An arginine stands out on this face of the bacterial large ribosomal subunit protein uL24. Its side chain offers a binder a charged tip for salt bridges and hydrogen bonds, and a long stalk to lean against.

Target sequence: MAKMRLRKNDLVYVVKGKDKGKTGKVLKVLPEGDRIIVERVNFRKEFVRADRSKQKQGGIMDREAPLRTSNVMLFCSDCGRPVRVRNKVLEDKSKIRICARCESLIEKQK

Starting nanobody (VHH): QLQLVESGGGLVQPGGSLRLSCEASGSISSISAMAWYRQAPGKQRELVAWIPSDGLIGYADSVKGRFTISRDNAKNTVYLQMNSLRPEDTAIYYCAALFFYPSGTEEHWGKGTPVTVSS

In silico complex, binder last:
Amino acid sequence: MAKMRLRKNDLVYVVKGKDKGKTGKVLKVLPEGDRIIVERVNFRKEFVRADRSKQKQGGIMDREAPLRTSNVMLFCSDCGRPVRVRNKVLEDKSKIRICARCESLIEKQK
Amino acid sequence: QLQLVESGGGLVQPGGSLRLSCEASGSISSISAMAWYRQAPGKQRELVAWIPSDGLIGYADSVKGRFTISRDNAKNTVYLQMNSLRPEDTAIYYCAALFFYPSGTEEHWGKGTPVTVSS
């Protein structure tokens, strides 16, 4: 229920599915917000068409496919482990995310 | 069952290098990540570097560019190459094996290997 909102460049750990145990960076959050694309996670075969104007040879290629955010946890680089995240509301009403374990700023990590 | 044996610590001058080793044996197939931590006198234990079984390697900001974590899967050994050492790197360095579960992380620690950086 309290699934945190993931953002591009977040480090995540896959907790279920065929890629369980992998750690990777979020490349994209899909518009609905419940699926993400994670670097080097959830490869699927995808047909890529040839493009003569770019000299691009088509074929079947491995590409990262979307996976559900329920399959991952945010990985805190300061703790070195998957963690829960809390929101902290600043005086200007903006929100930042902090690690629930060590309280470090998630946006500062990387 | 799971055992971690650190080695490679010692006394070194500022600017010097050391290579720490951590050999894992026993129930190693389910380890989620290996990590190096350090604890200086009077300070809390802090994460230095981590290497997951599959995924991105990471470092504390204080050691980026100077330390390198690596793994030799054939020897079940994780290394920490420490270059350009500074007096503030003085600490006991601990190898840890981490098991990530949805309920939390289980930690197994080595005994530690002391590193002293002093002229």

Every structure and every effect on binding described here comes from computation, not experiment. Residues are numbered sequentially along each chain, not by an antibody scheme.

That arginine is Arg81. In the starting design it meets the binder's framework Tyr37 through a hydrogen bond, along with Phe100, Thr105 and Glu107 of the CDR3 loop. The binder's framework Leu47 rests against target Cys79, while in the CDR2 loop Trp50 lies by target Phe75 and Asp54 by target Lys22.

## Round 1

What happens to the starting design with p.Gly55Asn + p.Phe100Leu, in CDR2 and CDR3?

Prediction: The pair is computed to be unfavorable, and the start is kept. Gly55 only grazes target Thr23 and Arg40, whereas Phe100 nestles against target Tyr13, Phe75, Arg81 and Pro82. The variant cannot be placed reliably. Leucine may fill that site less well than a flat ring, or the loop may need glycine's flexibility.

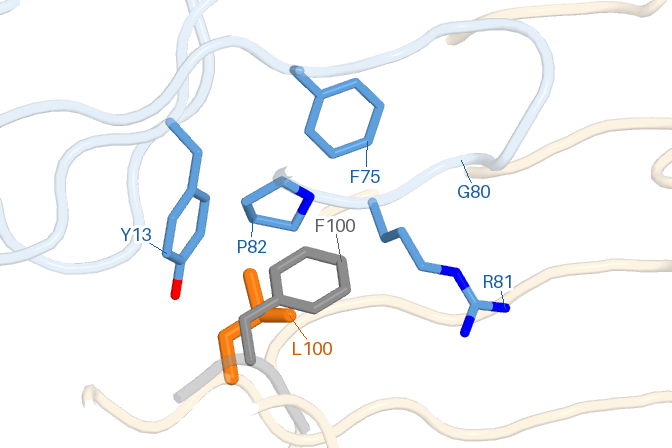
Binder edit p.Phe100Leu on the earlier design's pose, with the old side chain gray, the new one orange, and target residues including Tyr13, Phe75 and Arg81 blue. In every panel, a dashed line is a polar contact in that particular model; the text follows the consensus of the predictions, so the two can differ.

## Round 2

How does CDR2 respond to p.Trp50His + p.Asp54Met?

Prediction: Predicted affinity increases, and both edits enter the best design so far. The smaller His50 keeps tryptophan's contacts with target Phe75 and Gly80 but lets go of Ser77. Met54 loses the backbone hydrogen bond that Asp54 makes with target Thr23, and lies along Gly21 as well as Lys22. A flexible nonpolar chain may suit the lysine's hydrocarbon stalk, though neither edit can be credited alone.

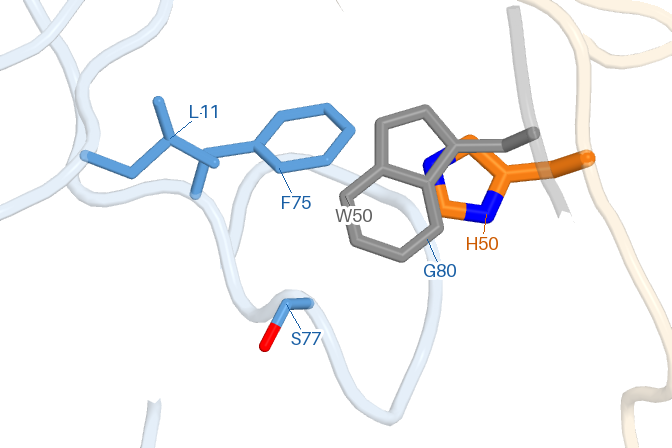
Binder edit p.Trp50His beside target Leu11, Phe75, Ser77 and Gly80.

## Round 3

What follows from p.Met54His + p.Phe100Ser, which makes both positions more polar?

Prediction: The variant underperforms badly in silico and is set aside. With no dependable model of the complex, the cause is an inference. Serine is probably too small to replace Phe100 against target Tyr13 and Phe75, and histidine may not follow methionine along target Gly21 and Lys22.

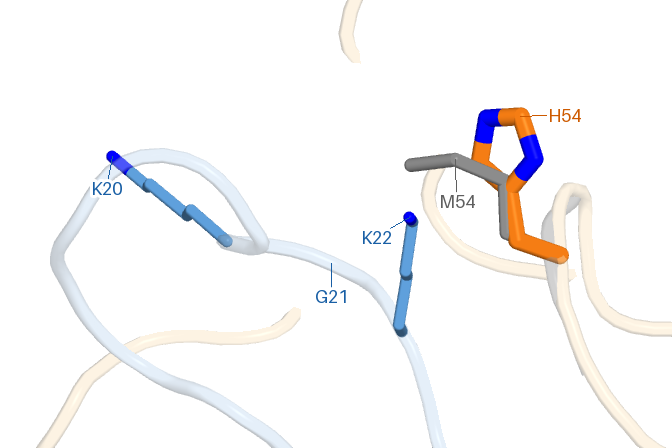
Binder edit p.Met54His, laid onto the earlier pose, with target Lys20, Gly21 and Lys22.

## Round 4

Suppose CDR2 takes p.His50Trp + p.Ile57Thr, restoring the tryptophan. Which way does the design move?

Prediction: Predicted affinity decreases sharply, so neither edit stays. His50 touches target Phe75 and Gly80, Ile57 has no consistent partner, and the variant's placement is uncertain. The contacts do not explain this, since the starting design accommodates Trp50. Perhaps Ile57 supports the loop, or tryptophan fits less well alongside Met54.

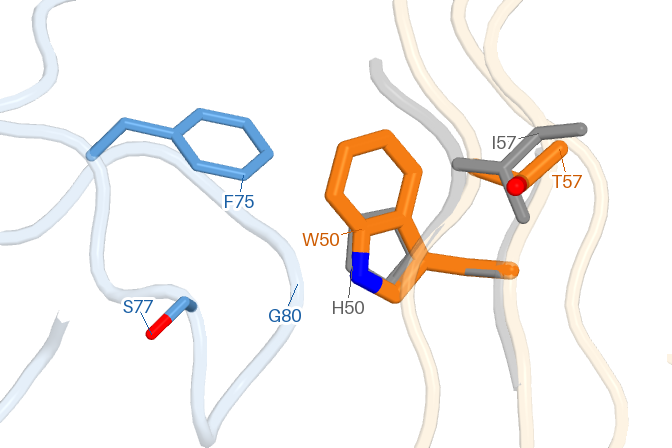
Binder edits p.His50Trp + p.Ile57Thr on the earlier pose, with target Phe75, Ser77 and Gly80.

## Round 5

What does p.Phe100His + p.Pro102Phe do in CDR3?

Prediction: It is computed to be strongly unfavorable and is dropped. No clear binding mode emerges. Histidine keeps a ring at 100 but brings polarity toward target Tyr13 and Phe75. Pro102 only brushes target Val15 and Met73, yet replacing it adds bulk and frees the backbone. Either edit could be responsible.

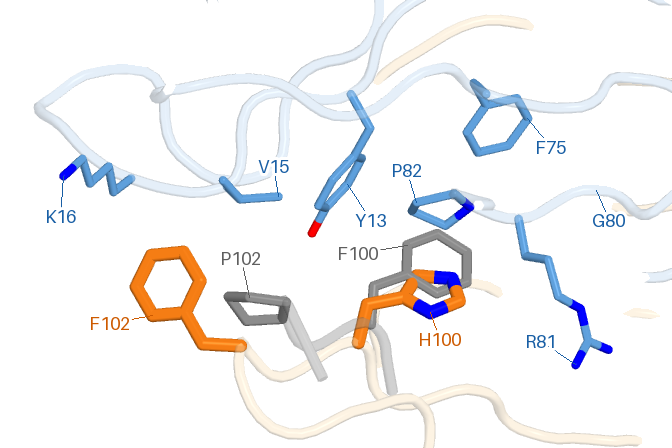
Binder edits p.Phe100His + p.Pro102Phe on the earlier pose, with target residues including Tyr13, Val15, Phe75 and Arg81.

## Round 6

How does an added negative charge in CDR3, p.Thr105Glu, fare?

Prediction: It greatly underperforms the best design so far in silico. Thr105 sits against target Arg81, so glutamate might seem a natural partner, but the variant finds no convincing pose. Binder Glu107 already pairs with that arginine, and another acid may repel it while giving up threonine's compact fit.

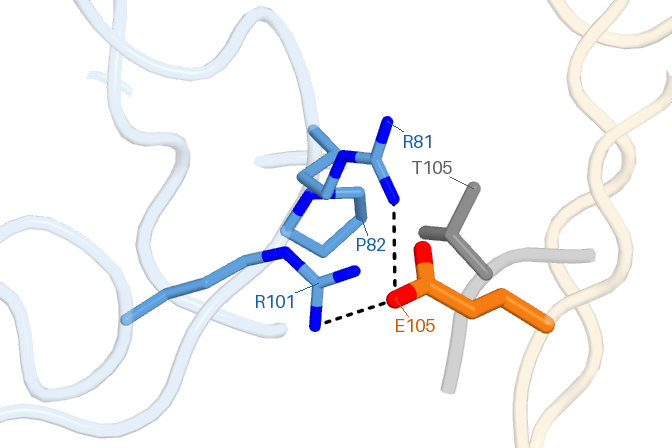
Binder edit p.Thr105Glu with target Arg81, Pro82 and Arg101.

## Round 7

And if the same stretch gains a ring and sheds a charge, through p.Thr105Trp + p.Glu107Gln?

Prediction: Predicted affinity decreases steeply, and the pair is discarded. Glu107 forms salt bridges with target Arg81 and Arg101, which neutral glutamine cannot reproduce. Tryptophan may also crowd Arg81 where threonine fits. The new contacts are unresolved, and the two effects cannot be separated.

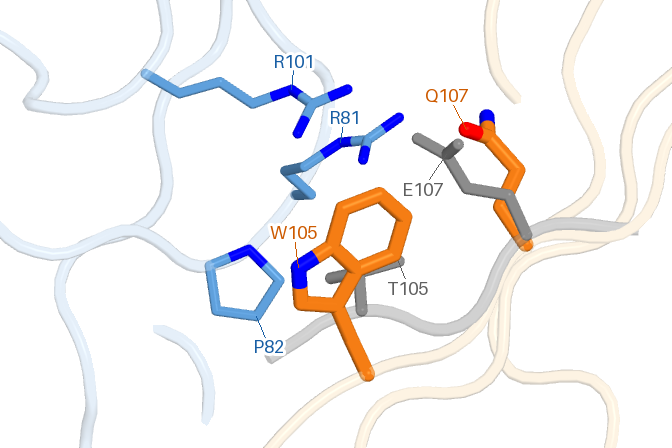
Binder edits p.Thr105Trp + p.Glu107Gln on the earlier pose, with target Arg81, Pro82 and Arg101.

## Round 8

What about an acid near the base of CDR3, p.Leu98Glu?

Prediction: The edit is computed to be highly unfavorable, so leucine remains. Leu98 makes only glancing contact with target Gly80 and Arg81, and the variant has no trustworthy pose. Leucine may help support the loop, in a place where a charge would be poorly hydrated. A nearby arginine does not guarantee a salt bridge.

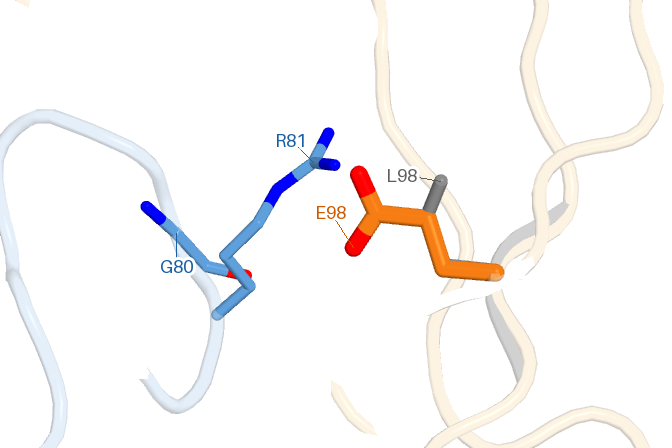
Binder edit p.Leu98Glu, laid onto the earlier pose, with target Gly80 and Arg81.

## Round 9

Where does p.Pro102Tyr, in the middle of CDR3, leave the design?

Prediction: In silico it underperforms by a wide margin and is not kept. Proline's light touch on target Val15 and Met73 gives way to an ill-defined complex. So little contact hardly explains the loss, which suggests that proline shapes the loop or that a large ring lacks room.

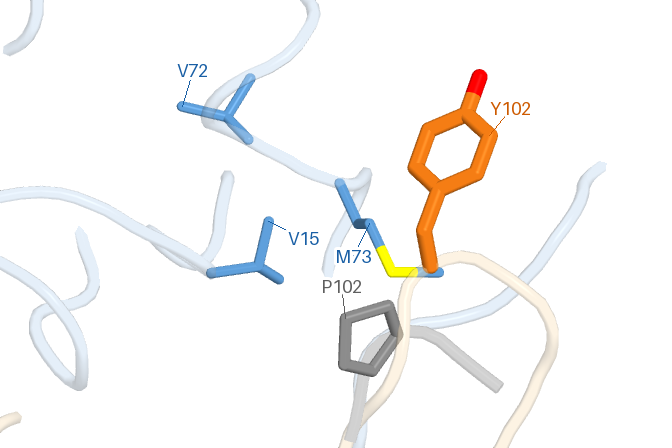
Binder edit p.Pro102Tyr with target Val15, Val72 and Met73.

## Round 10

What is the effect of removing the neighboring hydroxyl with p.Tyr101Phe?

Prediction: Predicted affinity is essentially unchanged, and Tyr101 stays. Either ring merely skims target Met73, so the hydroxyl appears to contribute little to the modelled interface.

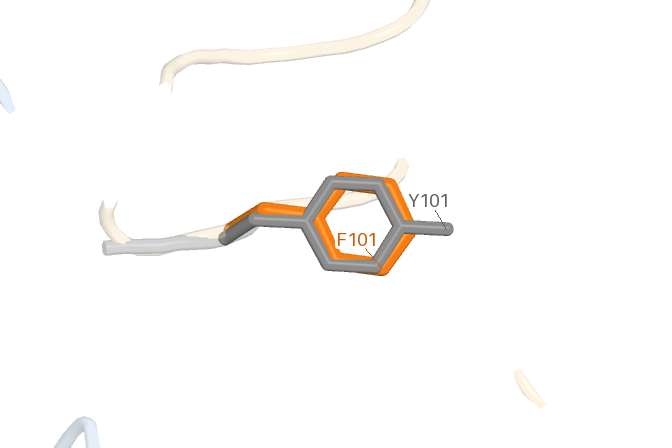
Binder edit p.Tyr101Phe, with no target residue close enough to be drawn.

## Round 11

How does the CDR3 edit p.Pro102Phe behave on its own?

Prediction: Computed affinity decreases markedly, and proline is retained. Its slight contact with target Val15 and Met73 has no reliable counterpart in the variant. This edit could therefore account for round 5 without p.Phe100His. Since tyrosine fares similarly, ring bulk or the loss of proline is a likelier cause than the hydroxyl.

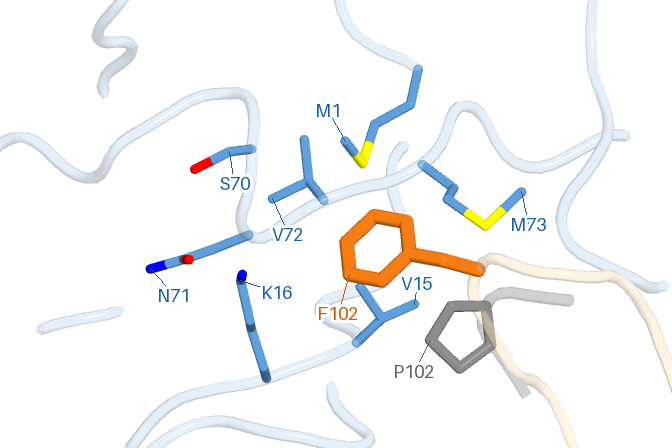
Binder edit p.Pro102Phe among target residues including Val15, Lys16, Val72 and Met73.

## Round 12

What comes of editing CDR2 and CDR3 together with p.Leu56Trp + p.Glu107Gln?

Prediction: The combination is computed to be very unfavorable and is left behind. Leu56 just reaches target Leu11 and Thr23, and where tryptophan would settle is unclear. As in round 7, the charge that pairs with target Arg81 and Arg101 is removed. That makes p.Glu107Gln a shared suspect, although both rounds also add a bulky tryptophan.

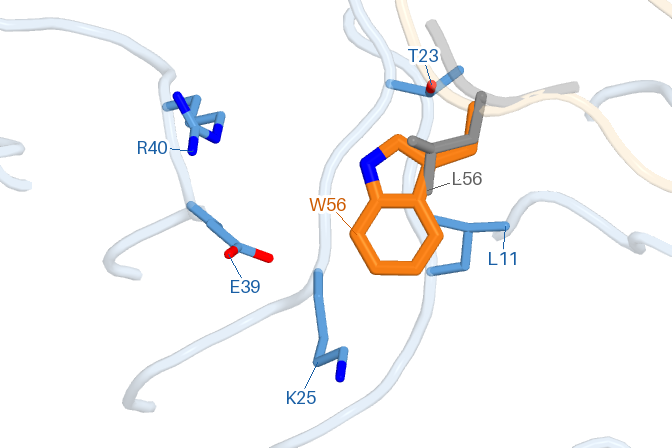
Binder edit p.Leu56Trp with target Leu11, Thr23, Lys25, Glu39 and Arg40.

## Round 13

What if CDR3 trades a ring for a flexible chain, with p.Phe100Met?

Prediction: Methionine heavily underperforms phenylalanine in silico and is not adopted. The fit against target Tyr13, Phe75, Arg81 and Pro82 is no longer predicted with confidence. This single edit suggests that hydrophobicity is not enough: aromatic, arginine and proline side chains all tend to sit well against a flat ring.

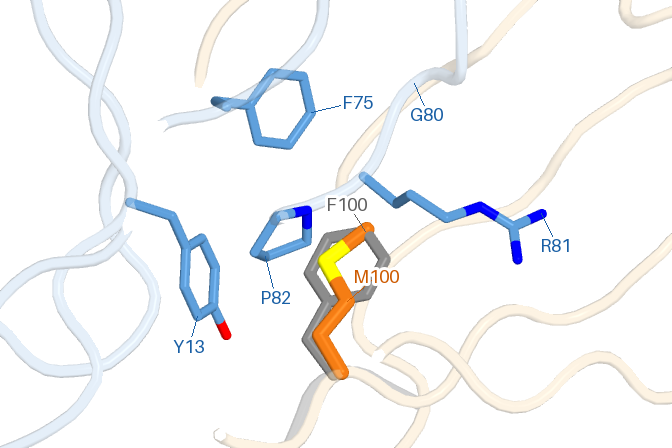
Binder edit p.Phe100Met on the earlier pose, with target Tyr13, Phe75, Gly80, Arg81 and Pro82.

## Round 14

How does CDR3 take p.Leu98Ile + p.Phe100Arg?

Prediction: Predicted affinity decreases greatly, so both edits are dropped. The variant's orientation is unsettled, but arginine in place of Phe100 would put a positive charge beside target Arg81. Isoleucine also moves the branch point of a side chain lying near target Gly80, and its share is unknown.

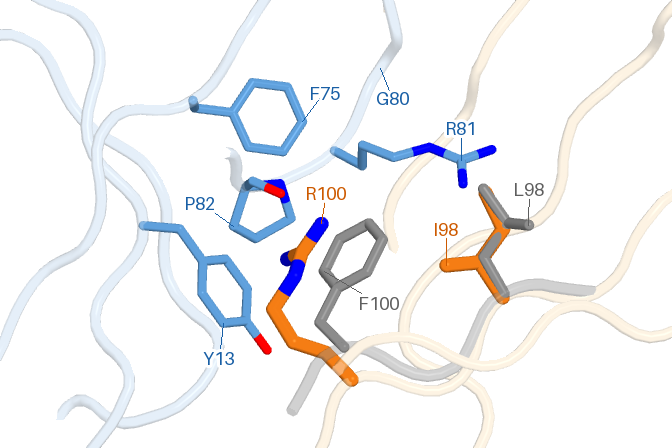
Binder edits p.Leu98Ile + p.Phe100Arg on the earlier pose, with target Tyr13, Phe75, Gly80, Arg81 and Pro82.

## Round 15

What does p.Met54His do in CDR2 when it comes alone?

Prediction: It is computed to be strongly unfavorable, and Met54 stays. Methionine lies along target Gly21 and Lys22, whereas histidine yields no credible arrangement. Polarity alone is an unlikely reason, since the starting design accommodates Asp54, so the ring's shape may be the difficulty. The loss in round 3 thus cannot be assigned to p.Phe100Ser alone.

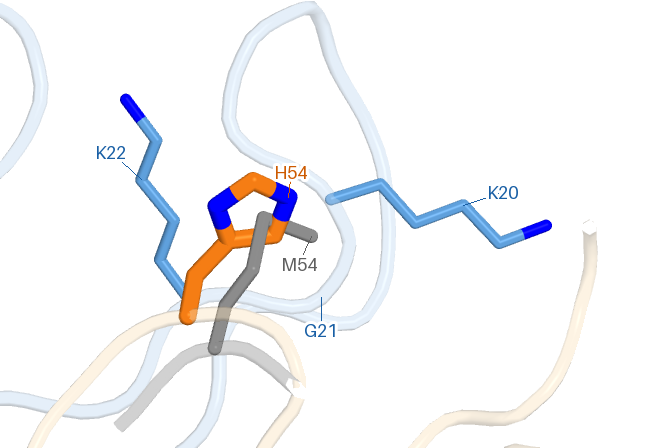
Binder edit p.Met54His with target Lys20, Gly21 and Lys22.

## Round 16

What happens when the proline of CDR2 is replaced, through p.Pro52Leu?

Prediction: The variant far outperforms the best design so far in silico and takes its place. Pro52 has no lasting contact with the target, whereas Leu52 presses against target Tyr13 and Phe75. Binder Leu56 also settles onto target Thr23 and Phe75. Leucine probably covers aromatic surface that proline cannot reach, and a freer backbone may let the loop move closer.

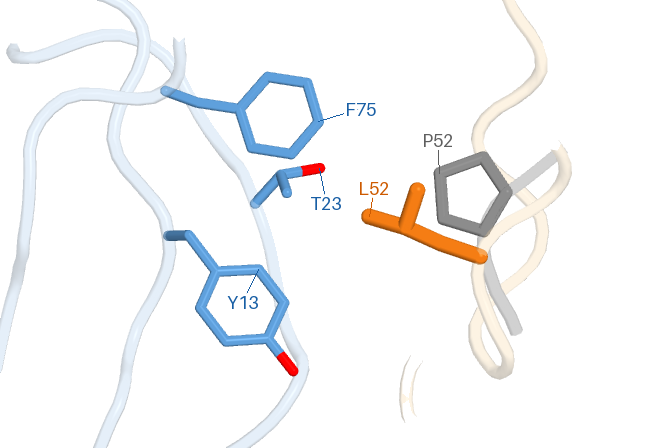
Binder edit p.Pro52Leu with target Tyr13, Thr23 and Phe75.

## What the target wants

The best design overall carries p.Trp50His + p.Pro52Leu + p.Asp54Met, and its predicted binding is far better than that of the start.

Final sequence: QLQLVESGGGLVQPGGSLRLSCEASGSISSISAMAWYRQAPGKQRELVAHILSMGLIGYADSVKGRFTISRDNAKNTVYLQMNSLRPEDTAIYYCAALFFYPSGTEEHWGKGTPVTVSS

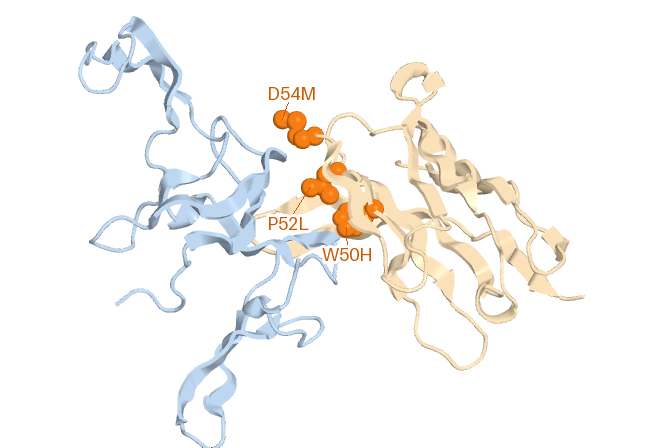
The whole final complex, with the target pale blue, the binder pale orange and the side chains that differ from the start as orange spheres.

The final interface is modelled with confidence, and much of it gathers around target Arg81. There the predictions favor a binder with a hydrogen-bonding Tyr37, a compact Thr105 and an acidic Glu107, which also pairs with target Arg101. At binder position 100 they favor phenylalanine, whose ring now meets target Tyr13, Arg81 and Pro82. The case for Tyr37 rests on contacts alone, and Glu107 is only ever edited alongside another residue.

In CDR2, the predictions favor nonpolar chains: Leu52 on target Tyr13 and Phe75, Leu56 on Thr23 and Phe75, and Met54 along Gly21 and Lys22. Binder His50, Leu47 and Pro102 complete the surface against target Gly80, Cys79 and Val15, respectively. Binder Lys64 lies near target Lys110, a possible repulsion that remains untested.

The predictions argue against extra acids at binder positions 98 and 105, despite the nearby positive charge, and against histidine at 54, aromatic rings at 102 or giving up Phe100. They favor judging each proline by its setting, keeping it at 102 and choosing leucine at 52, within reach of the target's aromatic patch.